Mutations in a minibinder designed against a DUF306 domain-containing protein

The target is a DUF306 domain-containing protein.

Target sequence: MKPSLALFASAALILGGCASQETTLETEQAYQVDWVGAQPTMDYSHISLTFDGQGRAFGNGGCNHWFASYTLQDDLLQFGAIGSTRRLCAAEIMEQERRFLALLQSVQHWDISPSDELRLWPAEGKPLRLVPEHD

Starting binder sequence: NLARAVVNAKELLELLKKVGMKHLEEMAKLLKKRGLDKLPKFEASIYRDSDGNINVFITTEDGELHVFVEDDYGVEEAVMIN

Backbone model:
């Protein structure tokens, strides 16, 4: 009676695979938003997002500073109503900000891409794509 | 996160001073305008964002206030856009 042989049958366990499925959303990490759906962010703008780990997210939308509540369970992610400052910037930056905030409001889940991008997905359409900021 | 504490307005201003926030007089005026100077306590979270600006989240029984502080601009309240 050698339990080692039963452990050998555990080849189906492939333990590394199971452990790698336990990803969590990083908090207190600033992310740069590089894509808002099908459109890359403009080089002159800075869109950012940080999750505080306590149910609040905040960042820059290119012109205005924004915040929202969020709820998080596994890969499910939802943002509450968005608050922001009321600055006026160039029209193209304001349009990009509007699209970003609208897509953010529609997010329903997240994942990590094969290239290690954070992706925030609406029910339909292309996601927000984010990378960690340096500094 | 620079700090998270249950404080009153005076204690919050001292914490903000310790973390190097500019525009403390403007913050004090905002706290008074919102009646927070009269509360015995509220929860405050202070965070420096990736641009180096200060974010202050204040939670009371009546709701949440988000204050954004930028050295070159001053103190600004973020408001719901709905």
């Amino acid at each position: 009676m050698k339990p080692s042989l039963a452990l050998f049958a555990s080849a189906a366990l492939i333990l590394g695979g199971c452990a790698s499925q336990e990803t969590t959303l990083e908090t207190e990490q600033a992310y740069q938003v590089d894509w808002v759906g099908a459109q890359p962010t403009m080089d002159y703008s800075h869109i950012s997002l940080t999750f505080d780990g306590q149910g609040r997210a905040f960042g820059n939308g290119g012109c205005n500073h924004w915040f929202a509540s969020y709820t998080l369970q596994d890969d499910l992610l939802q943002f509450g109503a968005i608050g922001s400052t009321r600055r006026l910037c160039a029209a193209e930056i304001m349009e990009q900000e509007r699209r970003f905030l609208a897509l953010l409001q529609s997010v329903q889940h997240w994942d990590i891409s094969p290239s290690d991008e954070l992706r925030l997905w609406p029910a339909e359409g292309k996601p927000l794509r984010l990378v960690p900021e340096h500094d | 996160n620079l700090a998270r504490a249950v404080v009153n307005a005076k204690e919050l201003l001292e914490l903000l001073k310790k973390v190097g926030m500019k525009h403390l007089e403007e913050m004090a005026k905002l706290l008074k305008k919102r009646g927070l100077d009269k509360l015995p306590k509220f929860e405050a979270s202070i965070y420096r964002d990736s641009d180096g600006n200060i974010n202050v989240f204040i939670t009371t029984e009546d709701g949440e206030l988000h204050v954004f502080v930028e050295d070159d601009y001053g103190v600004e309240e973020a408001v719901m856009i709905n």

All structures and outcomes described here are computational predictions, and none has been tested by experiment.

Step 1 mutates Glu76 to Gln in the binder's fifth strand, and with this mutation the binder is predicted to bind more tightly. Glu76 lies against target Thr85 and forms a salt bridge with target Arg87, whereas the neutral Gln keeps only the Thr85 contact. Elsewhere, binder Asp51 gains contacts with target His46 and Asn60, and binder Leu65 meets target Phe67, while binder Arg4 and Glu64 lose their polar links to the target. The benefit may come from this rearrangement. The variant becomes the parent.

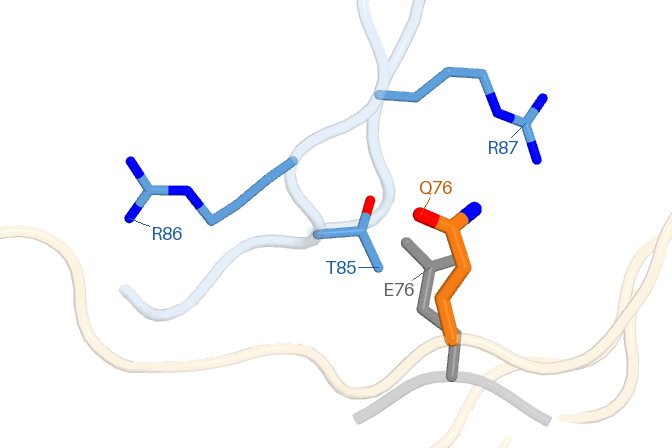
Glu76 to Gln beside target Thr85, Arg86 and Arg87, with the old side chain in gray, the new one in orange and target residues in blue. The close-ups each come from a single predicted structure, whose polar contacts are dashed; the text counts only contacts that most of the models share.

Step 2 changes Ser50 to Arg in a binder loop. Against the target, this variant is predicted to perform worse than the parent. Ser50 hydrogen bonds to target Glu133. Arg reaches along target Glu133, His134 and Asp135, adding backbone hydrogen bonds and a salt bridge, but neighboring binder Asp51 loses its packing with His46 and its bond to Asn60. Contacts with the target's possibly flexible tail may be poor compensation, and Ser stays.

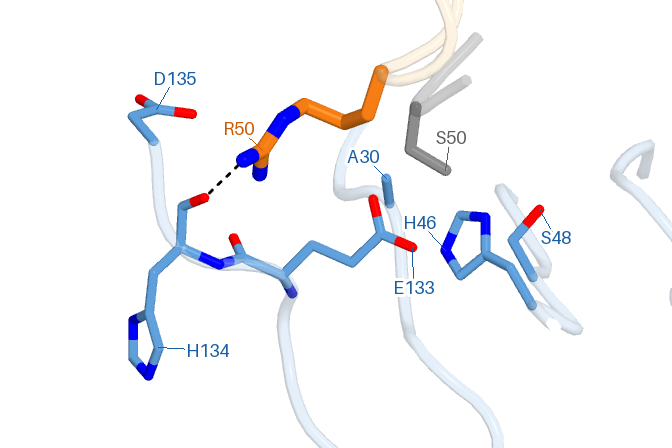
Ser50 to Arg, with target His46, Glu133, His134 and Asp135.

In step 3, the Asp49 to Tyr variant looks like a worse binder than the parent in the prediction. Asp49, in the binder's second strand, only grazes target Phe58 and His65. Tyr rests against Phe58, but binder Asp51 loses its hold on target His46 and Asn60. The ring may displace the adjoining loop, and the mutation is dropped.

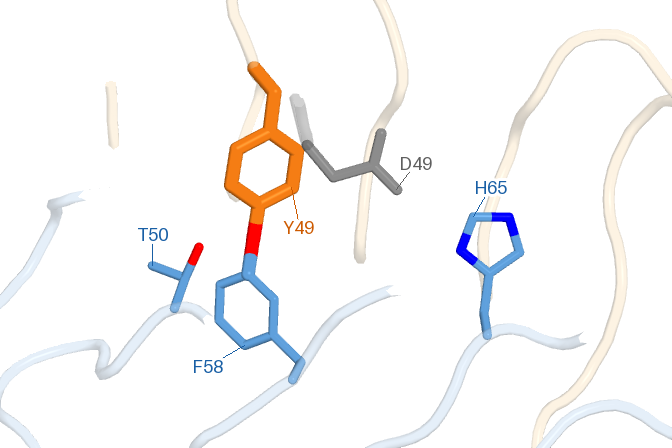
Asp49 to Tyr, with target Thr50, Phe58 and His65.

Step 4 replaces Phe57 with Trp in the binder's third strand, after which the binder is predicted to be much weaker. Phe57 nestles among target Arg56, Phe58 and Phe67. Trp keeps Arg56 and Phe67 but loses Phe58, and binder Asp51 again lets go of the target. The larger ring probably fits this site poorly, despite new contacts from the binder's fourth strand. Phe is retained.

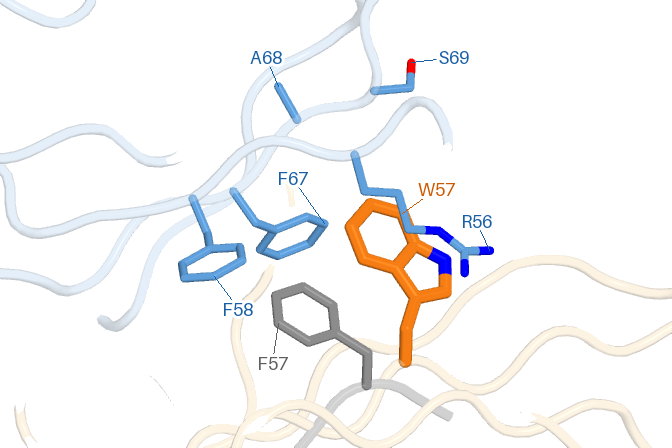
Phe57 to Trp, with target Arg56, Phe58 and Phe67.

Step 5 changes Asn55 to Ser, also in the third strand, and the variant's predicted performance is on par with the parent's. Asn55 makes only marginal contact with target Phe58. Ser hydrogen bonds to target His65, and binder Val69 gains contact with target Thr85. Exchanging one small polar side chain for another appears to matter little here, and the parent is unchanged.

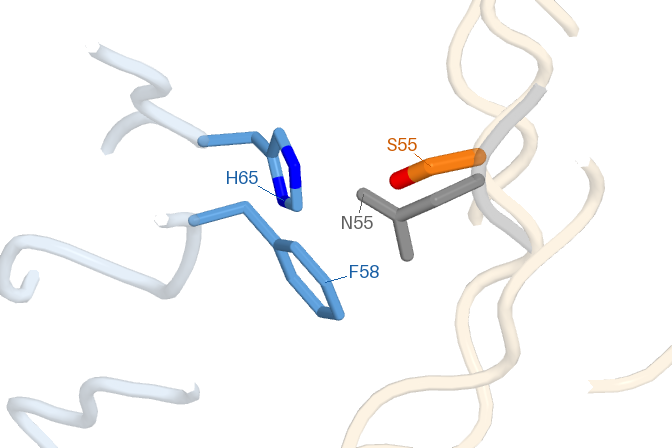
Asn55 to Ser, with target Phe58 and His65.

In step 6, the Val79 to Glu variant looks like a far worse binder than the parent in the model. Val79, in the binder's C-terminal loop, forms a backbone hydrogen bond with target Ser84. Glu preserves it and adds a salt bridge to target Arg86, but binder Phe57 and Leu65 both lose contact with target Phe67. The new charge pair may draw the binder away from its hydrophobic packing. Val stays.

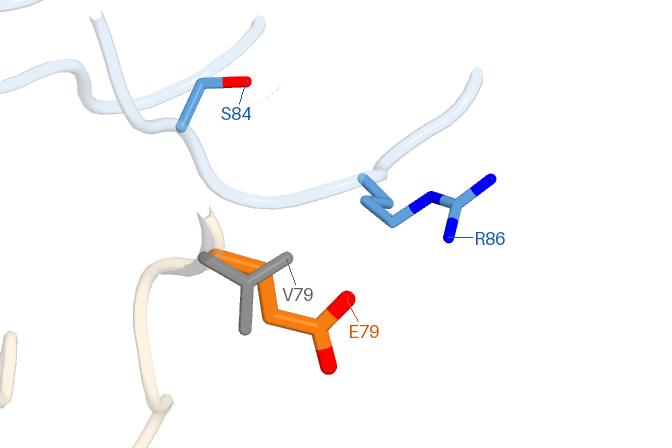
Val79 to Glu, with target Ser84 and Arg86.

Step 7 mutates Tyr47 to Glu in the binder's second strand, and predicted binding becomes much weaker. Tyr47 lies against target Asp52 and Phe58. The variant cannot be placed reliably on the target, so its contacts are unknown. Removing a ring from Phe58 and bringing a negative charge near Asp52 could both contribute. The parent keeps Tyr.

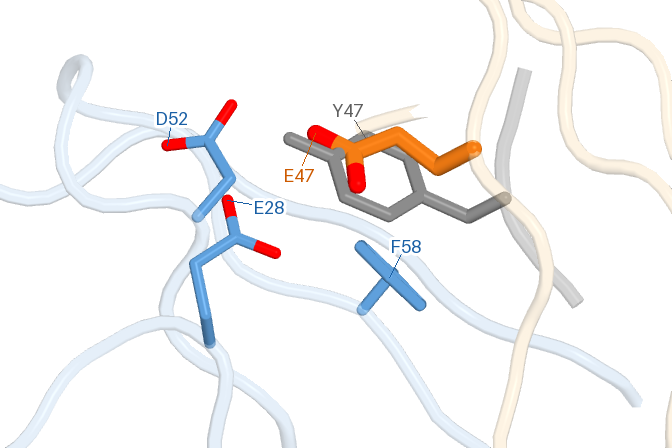
Tyr47 to Glu, with target Glu28, Asp52 and Phe58.

Step 8 substitutes Met80 with Phe in the binder's C-terminal loop, and the variant is expected to perform far worse than the parent. Both side chains contact target Phe67 and Ala81. With Phe, however, binder Leu65 leaves Phe67 and binder Asp51 loses contacts, while binder Glu64 and His66 gain some. A rigid ring may force adjustments that flexible Met avoids, and the mutation is set aside.

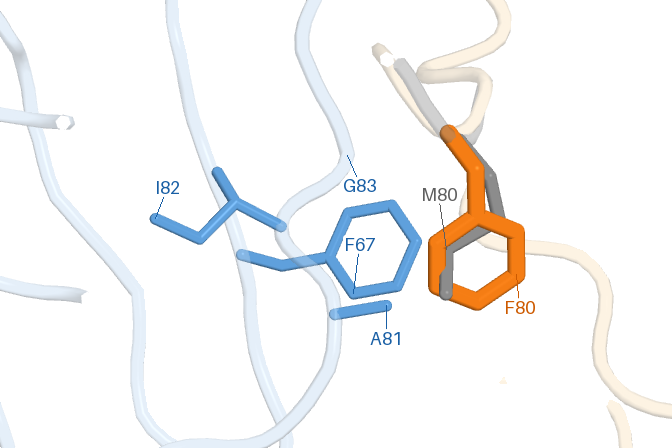
Met80 to Phe, with target Phe67, Ala81, Ile82 and Gly83.

In step 9, the Asp51 to Asn variant looks like a worse predicted binder than the parent. From its binder loop, Asp51 hydrogen bonds to target His46 and Asn60 and also lies closely against His46. Asn keeps only the hydrogen bond to His46. Since the two side chains are nearly the same size, the carboxylate, a stronger hydrogen bond acceptor, probably makes the difference. Asp is kept.

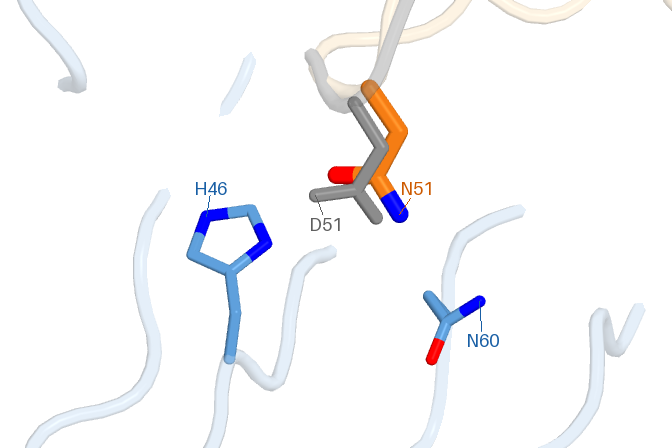
Asp51 to Asn, with target His46 and Asn60.

Step 10 changes Leu65 to Asp in the binder's fourth strand, leaving the binder neither tighter nor weaker in the prediction. Leu65 touches target Phe67, while Asp has no persistent target contact. Binder Asp49 gains packing with target Phe58, and binder Asp51 loses its packing with His46. The Leu65 contact therefore seems dispensable on its own. With no gain, the parent stands.

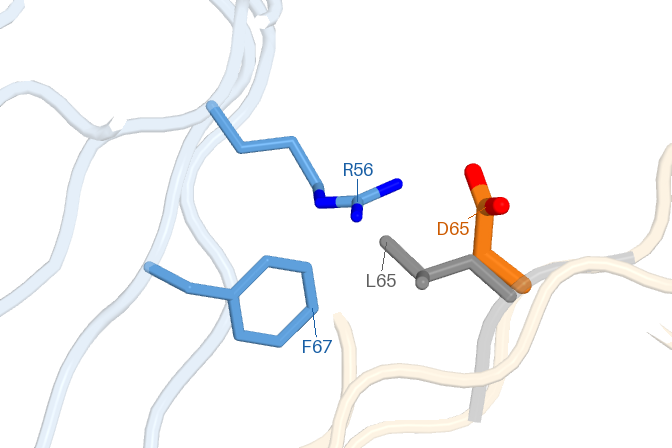
Leu65 to Asp, with target Arg56 and Phe67.

Step 11 mutates binder Ser50 to Glu, and this variant is predicted to fare far worse against the target than the parent. The hydrogen bond to target Glu133 gives way to a close approach of two negative charges, and binder Asp51 no longer packs with His46. Both Arg and Glu disturb Asp51, suggesting that this loop prefers a small residue at position 50, with repulsion a likely added cost for Glu. Ser remains.

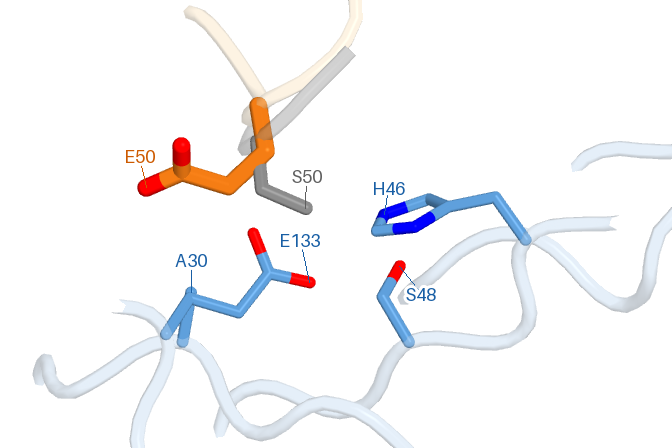
Ser50 to Glu, with target His46, Ser48 and Glu133.

In step 12, the Glu77 to Asp variant is modelled as a far worse binder than the parent. Glu77, in the binder's fifth strand, only brushes target Ser84 and Thr85, and Asp makes no lasting contact. The binder shifts on the target, separating its Asp51 from His46 and its Leu65 from Phe67. The local contacts do not explain so large an effect, although Asp generally suits strands less well than Glu. The mutation is discarded.

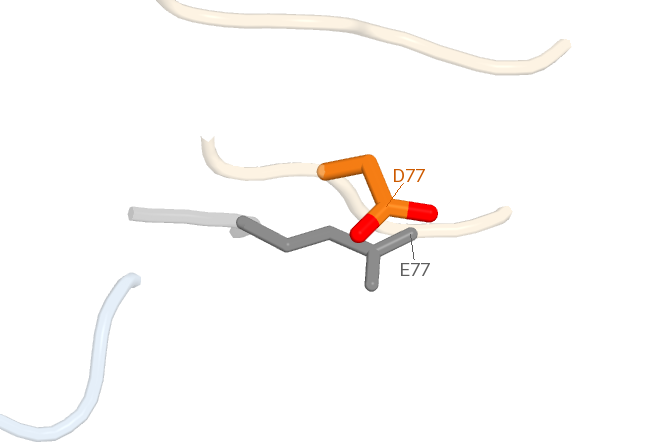
Glu77 to Asp, with no target residue near enough to be drawn.

Step 13 replaces Ser45 with Gly in the binder's second strand, and the binder is predicted to become weaker. Ser45 has a faint contact with target Arg56 that Gly lacks, while binder Asn1 gains a hydrogen bond to target Glu28. These small differences hardly account for the result, and the flexibility of Gly may instead loosen the strand. Ser is retained.

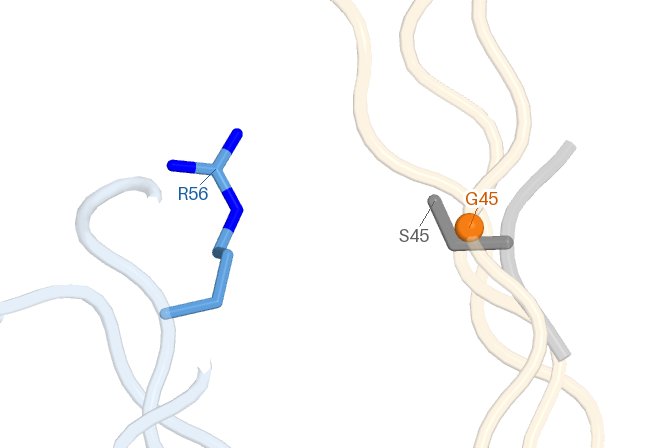
Ser45 to Gly, with target Arg56.

Step 14 changes Ile81 to Phe near the binder's C terminus, and the variant's computed performance falls far below the parent's. Ile81 lies against target Ile82 and shares a backbone hydrogen bond with it. Phe preserves both interactions and extends to target Ser84 and Leu101, but binder Leu65 and Val67 lose target Phe67. The extra bulk may lever the binder's sheet away from that ring. Ile stays.

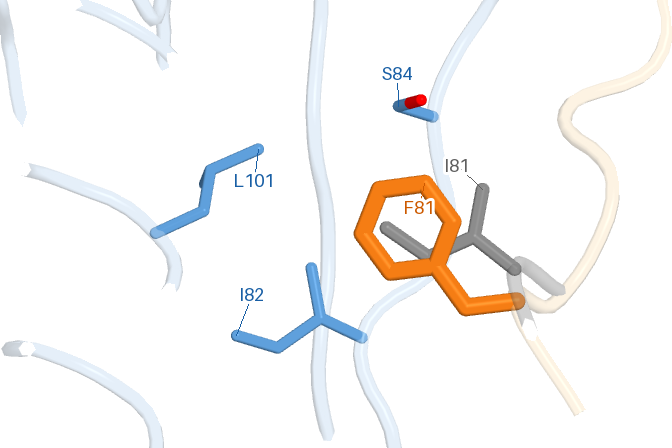
Ile81 to Phe, with target Ile82, Ser84 and Leu101.

In step 15, the Asn55 to Phe variant looks like a far better binder than the parent in the prediction. Where binder Asn55 scarcely reaches target Phe58, the new ring lies across target Phe58, Gly59 and His65. Gly59, having no side chain, plausibly leaves room for a flat group to cover surface that neither Asn nor Ser can fill. The gain comes even though binder Asp51 loses its hydrogen bond to Asn60. This variant, carrying Gln76 and Phe55, becomes the parent.

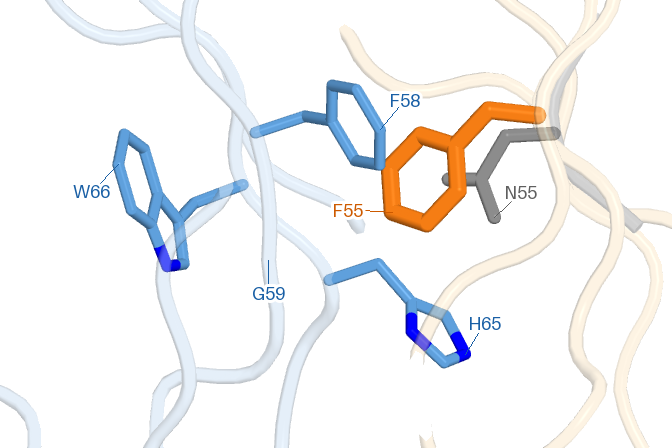
Asn55 to Phe, with target Phe58, Gly59, His65 and Trp66.

Step 16 mutates binder Val79 to Asn, and predicted binding is about the same as the new parent's. Both residues make the backbone hydrogen bond to target Ser84, and no other contact changes. The position seems to act mainly through its backbone, accepting a compact neutral residue, although the longer, charged Glu is costly in the earlier parent. Val is kept.

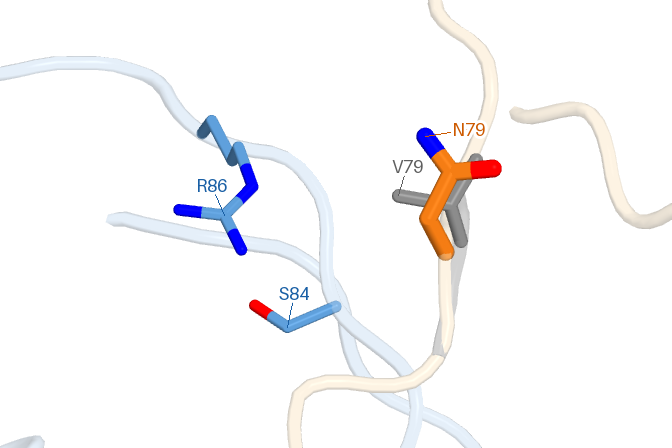
Val79 to Asn, with target Ser84 and Arg86.

The best design overall combines Glu76 to Gln with Asn55 to Phe. It is predicted to bind far better than the starting design, and its interface is modelled with confidence.

Final binder sequence: NLARAVVNAKELLELLKKVGMKHLEEMAKLLKKRGLDKLPKFEASIYRDSDGNIFVFITTEDGELHVFVEDDYGVQEAVMIN

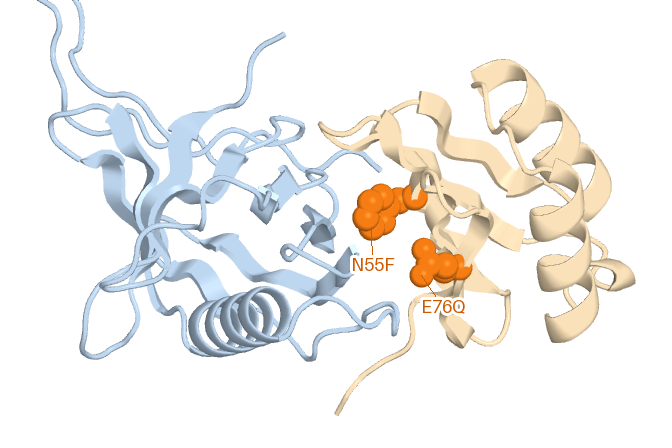
The whole final complex, with the target in pale blue, the binder in pale orange and the side chains that differ from the start as orange spheres.

The predictions favor a binder that covers the target's exposed aromatic surface with well-fitted nonpolar side chains. Binder Phe55 lies over target Phe58, Gly59 and His65, Tyr47 meets target Asp52 and Phe58, and Phe57 sits among target Arg56, Phe58 and Phe67. At the edge, binder residues 79 and 81 form backbone hydrogen bonds with target Ser84 and Ile82, with flexible Met80 and aliphatic Ile81 supplying the packing. The preferred polar residues are a small Ser50 facing target Glu133, an acidic Asp51 facing target His46, and a neutral Gln76 beside target Thr85.

The predictions disfavor bulkier rings at binder positions 57, 80 and 81, where the existing side chains already fit, as well as Tyr at 49, long charged residues at 50, and Glu at 47 or 79. They also argue against Gly at 45 and Asp at 77, although these strand positions have little target contact. Added salt bridges are no guarantee of better predicted binding, and the largest gain comes from placing a ring on aromatic target surface that the binder had left poorly covered.